Researcher: A tyrosine flanked by another tyrosine and a phenylalanine marks this site on a Sigma-70 family RNA polymerase sigma factor from Eubacteriales.

The target sequence is: MQDERIVELYFKRDEAALTETKKKYENYLMKIAYNVLSDTEDSRESVNSTYFAAWNTIPPKRPSILSTYLGKITRRISIDIFRKKTSLKRSASEYSISLSELSECVQSYSDVPEDSYDEKVLADAISRFLRTLPKNARNAFIGRYYFMDSLNEVAKYCGMSESKAKSMLFRTRQKLKEFLTEEGFVI

The starting 63-residue minibinder is: MTKEEFNIELYKLLKEFMKFISKVREEVKDDFDGVNLQPAIEIILYYIRKYNSLLRKVERNER

Predicted complex (target, then binder):
Amino acid sequence: MQDERIVELYFKRDEAALTETKKKYENYLMKIAYNVLSDTEDSRESVNSTYFAAWNTIPPKRPSILSTYLGKITRRISIDIFRKKTSLKRSASEYSISLSELSECVQSYSDVPEDSYDEKVLADAISRFLRTLPKNARNAFIGRYYFMDSLNEVAKYCGMSESKAKSMLFRTRQKLKEFLTEEGFVI
Amino acid sequence: MTKEEFNIELYKLLKEFMKFISKVREEVKDDFDGVNLQPAIEIILYYIRKYNSLLRKVERNER
């Protein structure tokens, strides 16, 4: 059935809209969901929820491209299911703070197509740096940047305030940057 | 890349990364002196490069 006819079924509140949508788009929507979820049962949940969302939004929404509209809904629902089922404690943007902070210390050549440094050489230098730190500073750094712990979590297991942990981590990042520069890395 | 597309790709990246980090965390627990962290550091550097690549795609789009 043509998409324009399917959309008119939604506007008429004819439940055949759901049947025709499923006939035409289920494999497409399952692929979108599976790319996010890597699980058939979760993907089916996402696609079934997509049909309910389409039923409740068409009307008054009149999508110019039905497949794109349905695909966007499926992707959004799939991300929500993914977030519920993962062990991520925080939003992706909160985890990105740790990545950004460490990246500023170690990745000055991110614009070049190929890094001139062997990853093993840089990793060895970072490992040697970590061994120079007092145990408390080393554990805070590893928790923050390898395990993506929040500043609150780091402060707790280091036995200090968040303000003190933040200051210690900042000083440690500056020392890492200096250490890598002295080792001959351009950061 | 749109902000929504960036968030999806970032979630995929973090899911893969957190599986690896969970295994490393079980090995090291609270004592890093007896554990060779170099393989884990190599993987962290790889994910930082992937994150930076995603970030550059978003920044170009915002301009």
């Amino acid at each position: 059935m043509q998409d324009e006819r399917i959309v008119e079924l939604y506007f008429k509140r004819d439940e055949a809209a759901l049947t025709e949508t499923k006939k035409k788009y289920e494999n497409y929507l399952m692929k979108i969901a599976y790319n996010v979820l890597s699980d058939t049962e979760d993907s089916r949940e996402s696609v079934n929820s997509t049909y309910f969302a389409a039923w409740n939004t068409i009307p008054p929404k009149r999508p110019s491209i039905l497949s794109t509209y349905l695909g966007k809904i499926t992707r959004r629902i799939s991300i929500d299911i993914f977030r519920k089922k993962t062990s991520l404690k925080r939003s992706a943007s909160e985890y990105s703070i740790s990545l950004s902070e460490l990246s500023e210390c170690v990745q000055s050549y991110s614009d070049v197509p190929e890094d001139s440094y062997d990853e093993k050489v840089l990793a060895d230098a970072i490992s040697r740096f970590l061994r120079t730190l007092p145990k408390n500073a080393r554990n805070a750094f590893i928790g923050r940047y390898y395990f993506m712990d929040s500043l609150n979590e780091v402060a707790k297991y280091c036995g200090m305030s968040e303000s003190k942990a933040k200051s210690m981590l900042f000083r440690t990042r500056q020392k890492l940057k200096e250490f890598l520069t002295e080792e001959g890395f351009v950061i | 890349m749109t902000k929504e597309e960036f968030n999806i790709e970032l979630y995929k990246l973090l899911k893969e990364f957190m599986k690896f980090i969970s295994k490393v965390r079980e090995e090291v627990k609270d004592d890093f002196d007896g554990v060779n962290l170099q393989p884990a550091i190599e993987i962290i550097l790889y994910y930082i490069r992937k994150y930076n690549s995603l970030l550059r795609k978003v920044e170009r789009n915002e301009r």

Modeller: Every structure and binding outcome here is a computer prediction, not a measurement. Each candidate is compared with the reference, the best design so far.

Researcher: If the binder's second helix acquires I48Q, Y51D and R56I, which way does binding move?

Modeller: Downward, in the prediction. Originally, Ile48 touches target Leu102 and Ser103, Tyr51 covers Leu99 and hydrogen-bonds to Ser100, and Arg56 pairs with Asp111. The candidate has no reliable pose, and no edit can be singled out.

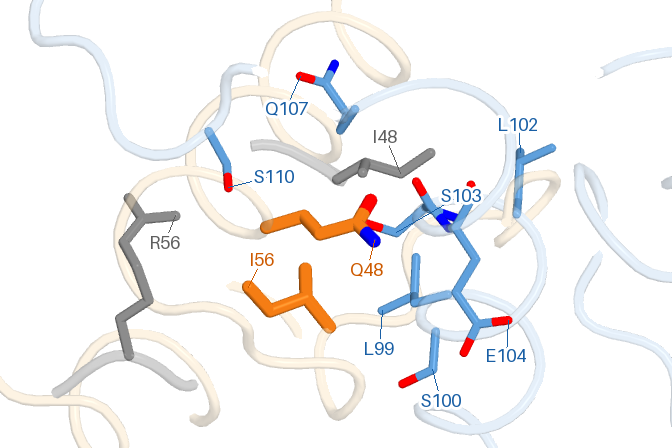
R56I and I48Q laid onto the earlier pose near target Leu102 and Ser103, with old side chains gray, new ones orange and target residues blue. Throughout, dashed lines are the polar contacts of just the one model drawn; some don't hold up in repeat predictions, and the text doesn't count them.

Researcher: Does Y51F alone reduce the binder's hold?

Modeller: Yes, the predicted hold is reduced, and the placement becomes uncertain. Phenylalanine keeps the ring but lacks the hydroxyl that bonds to target Ser100, which may explain the loss.

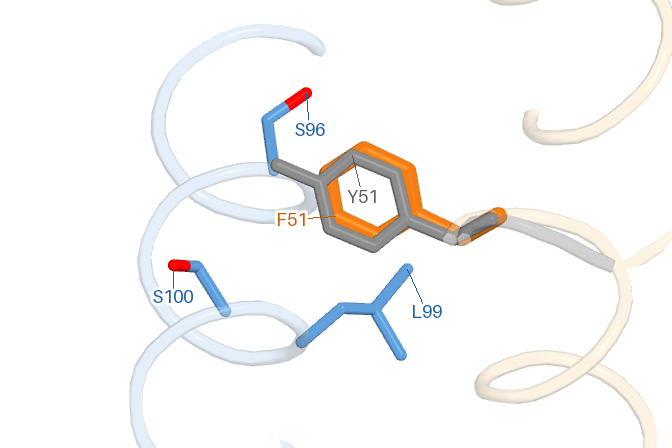
Y51F beside target Ser96, Leu99 and Ser100.

Researcher: After I44R, in the same helix, does it bind more or less avidly?

Modeller: Less avidly, the model suggests, with no dependable pose. Binder Ile44 rests against target Tyr146, and a long, charged side chain probably suits that aromatic surface poorly.

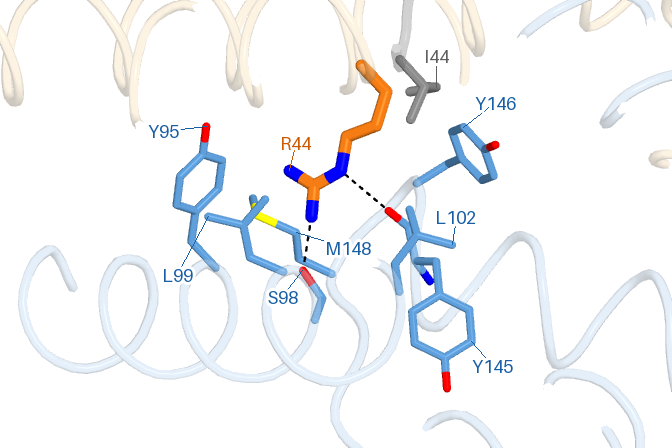
I44R near target Tyr145 and Tyr146.

Researcher: Suppose the first helix takes Y11F and R25S, and the second E42H?

Modeller: Binding most likely falls. In the reference, Tyr11 hydrogen-bonds to target Arg83, Arg25 forms a salt bridge with Asp149, and Glu42 touches Lys120 and Ala123. The candidate finds no settled position, and the edits' effects are inseparable.

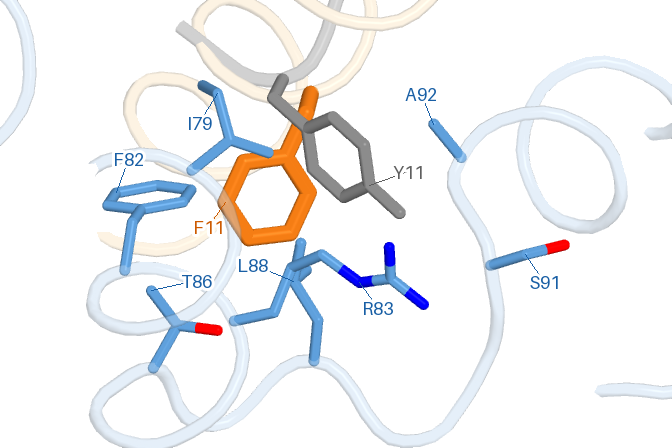
Y11F laid onto the earlier pose near target Phe82, Arg83 and Leu88.

Researcher: Do F32Q, E42K and Y51F together loosen the hold?

Modeller: Yes, as predicted here, and the pose is unresolved. Binder Phe32, in the connecting loop, loses the ring that meets target Ile142 and Phe147, while Lys42 could repel target Lys120. But Y51F is unfavorable alone, so the others' share is unknown.

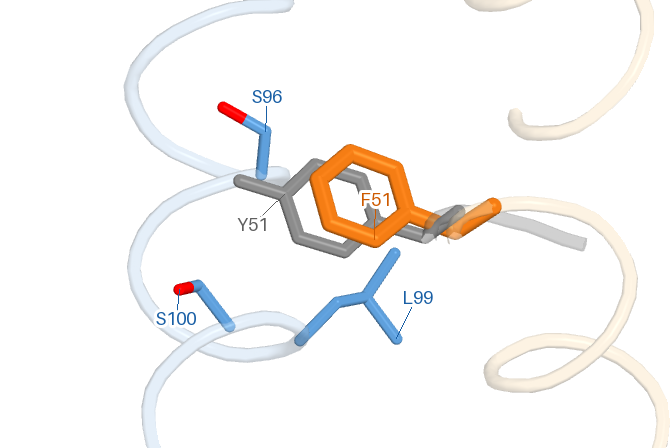
Y51F with target Ser96, Leu99 and Ser100.

Researcher: Is binding more or less avid after I21V, in the first helix?

Modeller: Apparently neither; predicted binding looks unchanged. The smaller valine keeps target Phe147 and trades Tyr146 for Tyr95, so a compact, branched hydrophobe seems sufficient. The reference stays.

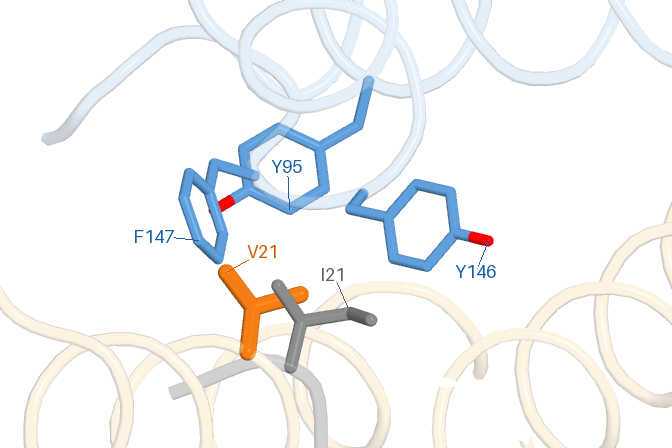
I21V among target Tyr95, Tyr146 and Phe147.

Researcher: Where would K15Q, in that helix, take binding?

Modeller: Probably nowhere; the prediction stays flat. Glutamine leans on target Phe82 as lysine does, suggesting that this contact needs no charge.

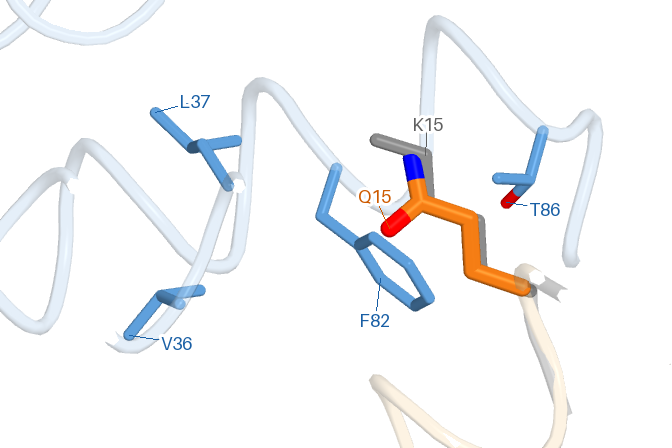
K15Q near target Phe82 and Thr86.

Researcher: Does Y11A weaken the hold?

Modeller: Yes, the computed hold weakens, leaving no trustworthy pose. Binder Tyr11 spans target Phe82, Leu88 and Ala92 and bonds to Arg83. Alanine presumably leaves that patch uncovered.

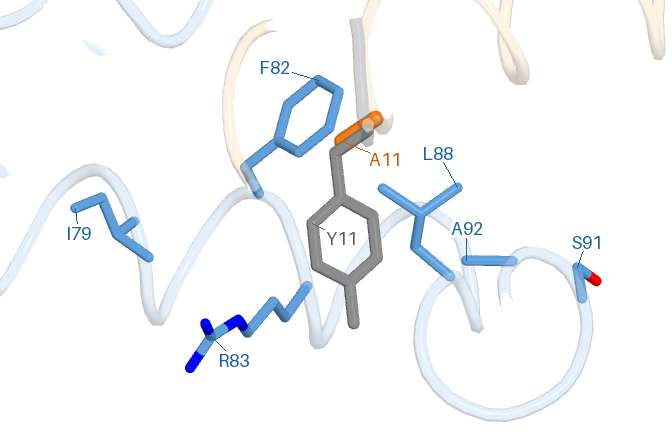
Y11A facing target Phe82, Arg83, Leu88 and Ala92.

Researcher: After V28Y, late in the first helix, is binding more or less avid?

Modeller: About the same, by prediction. Both side chains only graze target Phe147, so the ring seems to add little. A distant salt bridge appears between binder Glu4 and target Arg75, but the edit is not kept.

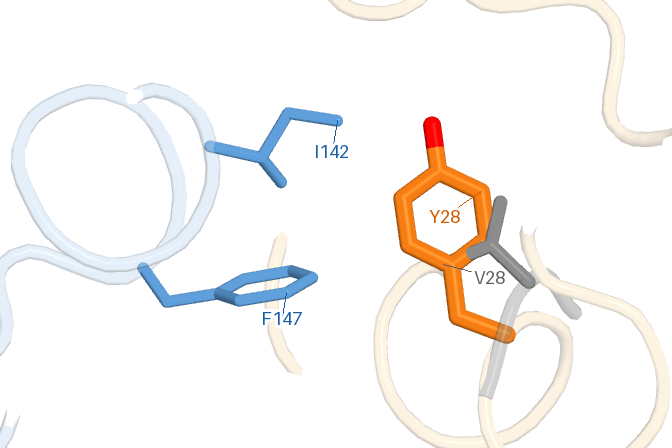
V28Y near target Ile142 and Phe147.

Researcher: If the binder's loop acquires G34Q, which way does binding go?

Modeller: Sharply upward, in the prediction, making this the new reference. Neither residue touches the target steadily. However, neighboring binder Val35 now meets target Tyr146 and Phe147, and binder Lys15 bonds to the backbone of target Val36. Replacing flexible glycine may steady the loop, an indirect effect.

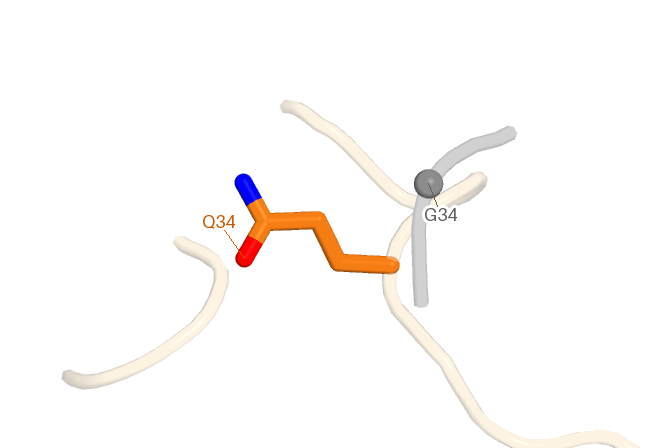
G34Q with the old binder laid onto the new pose and no target residue close enough to draw.

Researcher: Do K15Q, R25K and second-helix N52L reduce that reference's hold?

Modeller: Yes, the modelled hold is greatly reduced, and the binder shifts. Gln15 loses lysine's backbone bonds to target Val36 and Leu37. Leu52 touches target Ser103 but cannot hydrogen-bond to it as asparagine does. Lys25 retains the salt bridge to target Asp149. This candidate cannot apportion the loss.

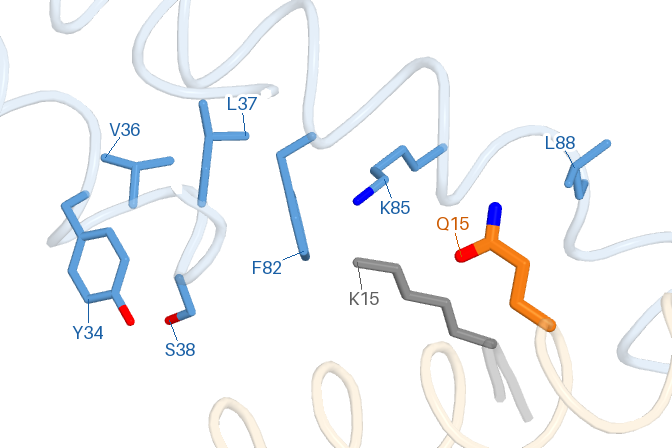
K15Q near target Val36, Leu37, Phe82 and Leu88.

Researcher: More or less avid after I44E?

Modeller: Far less avid, the model indicates, without a credible pose. Binder Ile44 lies against target Tyr145 and Tyr146 in this reference. Since both charges fare badly, the position probably needs a nonpolar side chain.

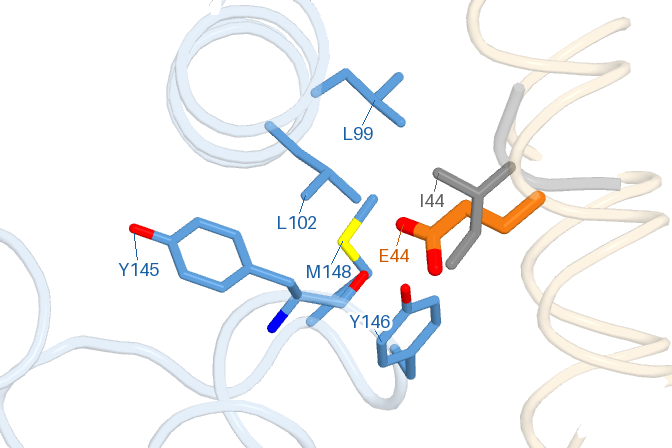
I44E beside target Tyr145 and Tyr146.

Researcher: What would K15L do to binding?

Modeller: Probably nothing much, so the reference stands. Leucine gives up the bonds to target Val36 and Leu37, keeps Phe82 and adds Thr86, while binder Lys12 gains a backbone bond to target Asn35. Lysine's bonds appear replaceable.

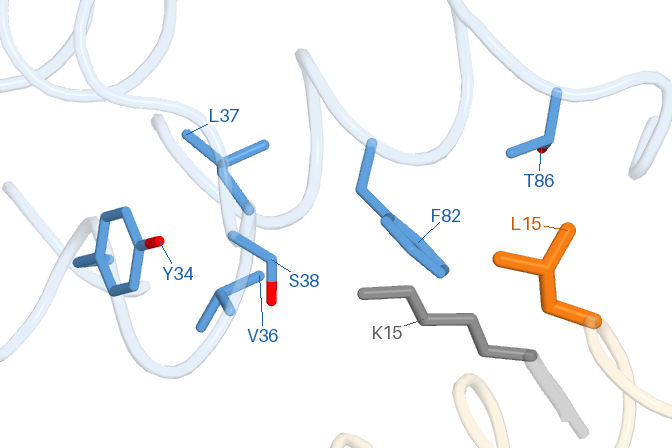
K15L near target Val36, Leu37, Phe82 and Thr86.

Researcher: Does R25K by itself reduce the hold?

Modeller: Yes, the predicted hold drops steeply, and no clear pose emerges. Binder Arg25 lies on target Phe147 while pairing with Asp149, and its flat guanidinium group may serve both roles better. Lysine makes both contacts in the earlier combination, though, so contacts alone don't explain this.

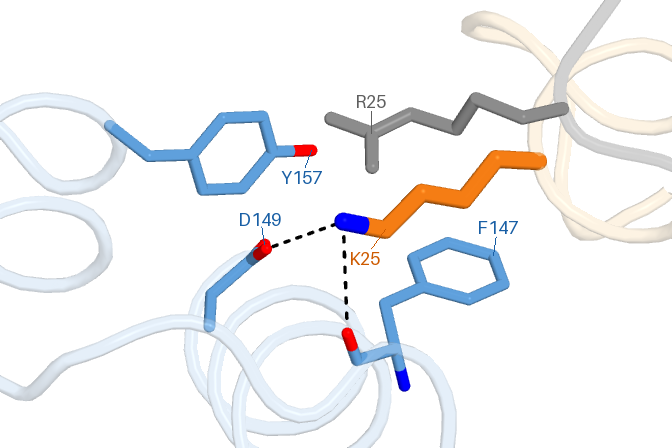
R25K beside target Phe147 and Asp149.

Researcher: After I41P, in the second helix, is binding more or less avid?

Modeller: Less avid, the prediction suggests. Proline keeps target Ala123 and Ile126 but exchanges Leu130 for Ser127. It is shorter and lacks a backbone hydrogen-bond donor, so it may both underfill the site and strain the helix.

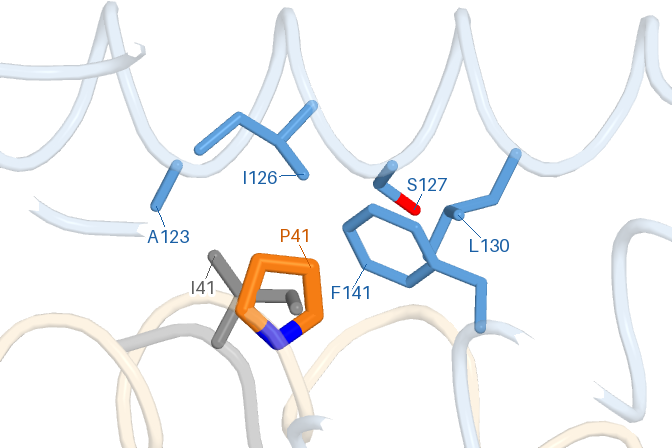
I41P among target Ala123, Ile126, Ser127 and Leu130.

Researcher: Suppose that helix acquires L45Y, R49L and R56M?

Modeller: Predicted binding falls a long way, with no convincing placement. In the reference, Leu45 nestles among target Val106, Leu122, Ala123 and Ile126, Arg49 pairs with Glu119, and Arg56 only brushes Tyr109 and Ser110. Crowding by tyrosine and the lost charge pair are plausible causes, neither isolated.

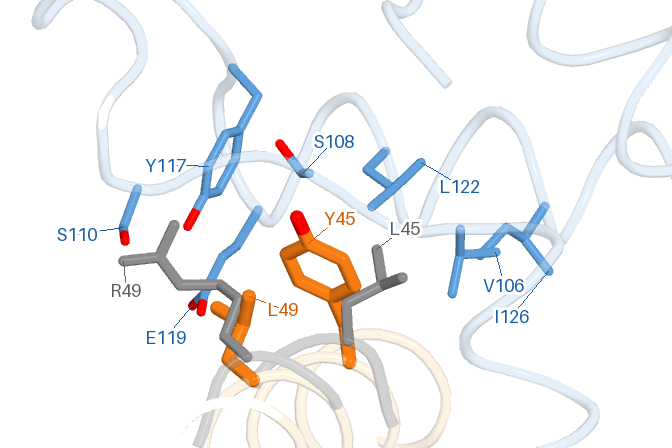
L45Y and R49L near target Val106, Glu119, Leu122 and Ile126.

Researcher: Do N7I and F17H in the first helix, with Y47Q in the second, reduce the hold?

Modeller: No, the predicted hold becomes firmer, and all three enter the reference. His17 keeps phenylalanine's contact with target Met148, adds Tyr146 and hydrogen-bonds to its backbone. Gln47 bonds to target Tyr95 and rests on Leu99, which the old tyrosine only skims. Position 7 has no steady contact either way. The new hydrogen bonds may help, but the credit belongs to the set.

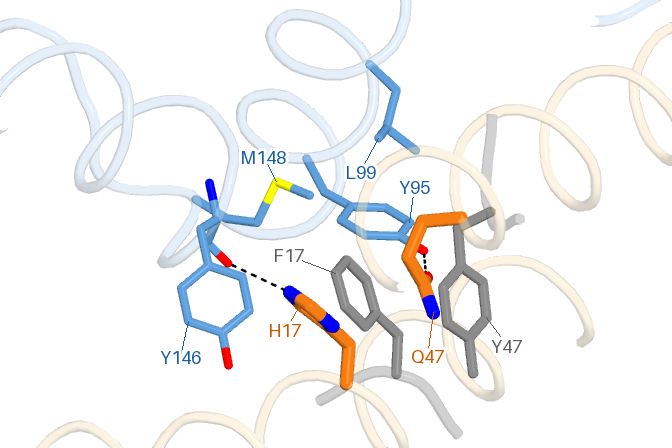
F17H and Y47Q among target Tyr95, Leu99, Tyr146 and Met148.

Researcher: And after I21M, more or less avid?

Modeller: Much less avid, as modelled. Methionine still touches target Tyr146 and Phe147, but binder His17 and Phe20 lose their packing on Tyr146, and Val35 loses Phe147. Valine is tolerated in the starting design, so methionine's extra length may be displacing its neighbors.

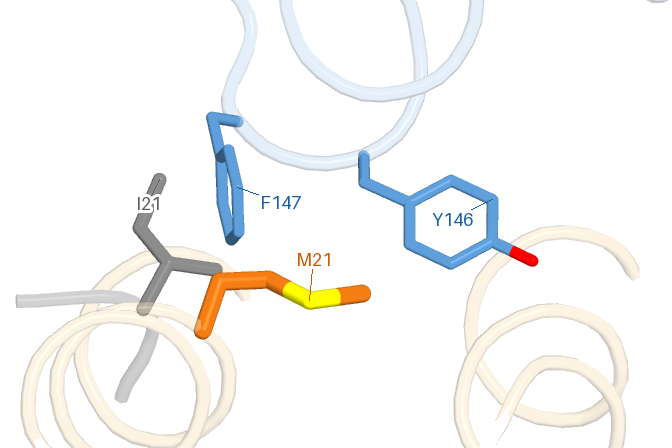
I21M against target Tyr146 and Phe147.

Researcher: Which design comes out best overall?

Modeller: The one carrying N7I, F17H, G34Q and Y47Q, predicted to bind far better than the start, with a confidently modelled interface.

Its sequence is: MTKEEFIIELYKLLKEHMKFISKVREEVKDDFDQVNLQPAIEIILYQIRKYNSLLRKVERNER

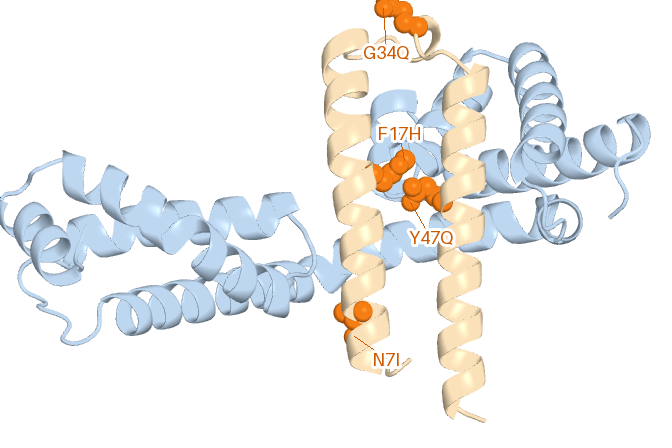
The final complex, target pale blue and binder pale orange, with side chains that differ from the start as orange spheres.

Researcher: What does this target want from a binder?

Modeller: The predictions favor a close, mostly nonpolar fit around target Tyr146 and Phe147. The binder supplies it with a compact branched residue at 21, isoleucine at 44, and Phe32 and Val35 from a loop that does better with glutamine than glycine at 34. Binder Ile41 and Leu45 cover the target helix around Ala123, while Tyr11 and Tyr51 lay rings against target Leu88 and Leu99, respectively.

Among polar contacts, they favor binder Arg25 at target Asp149 and, as part of a set, His17 and Gln47 bonding to target Tyr146 and Tyr95. Binder positions 15 and 28 appear tolerant. The predictions disfavor charge at 44, methionine at 21, proline at 41, alanine at 11, and even the conservative-looking R25K and Y51F.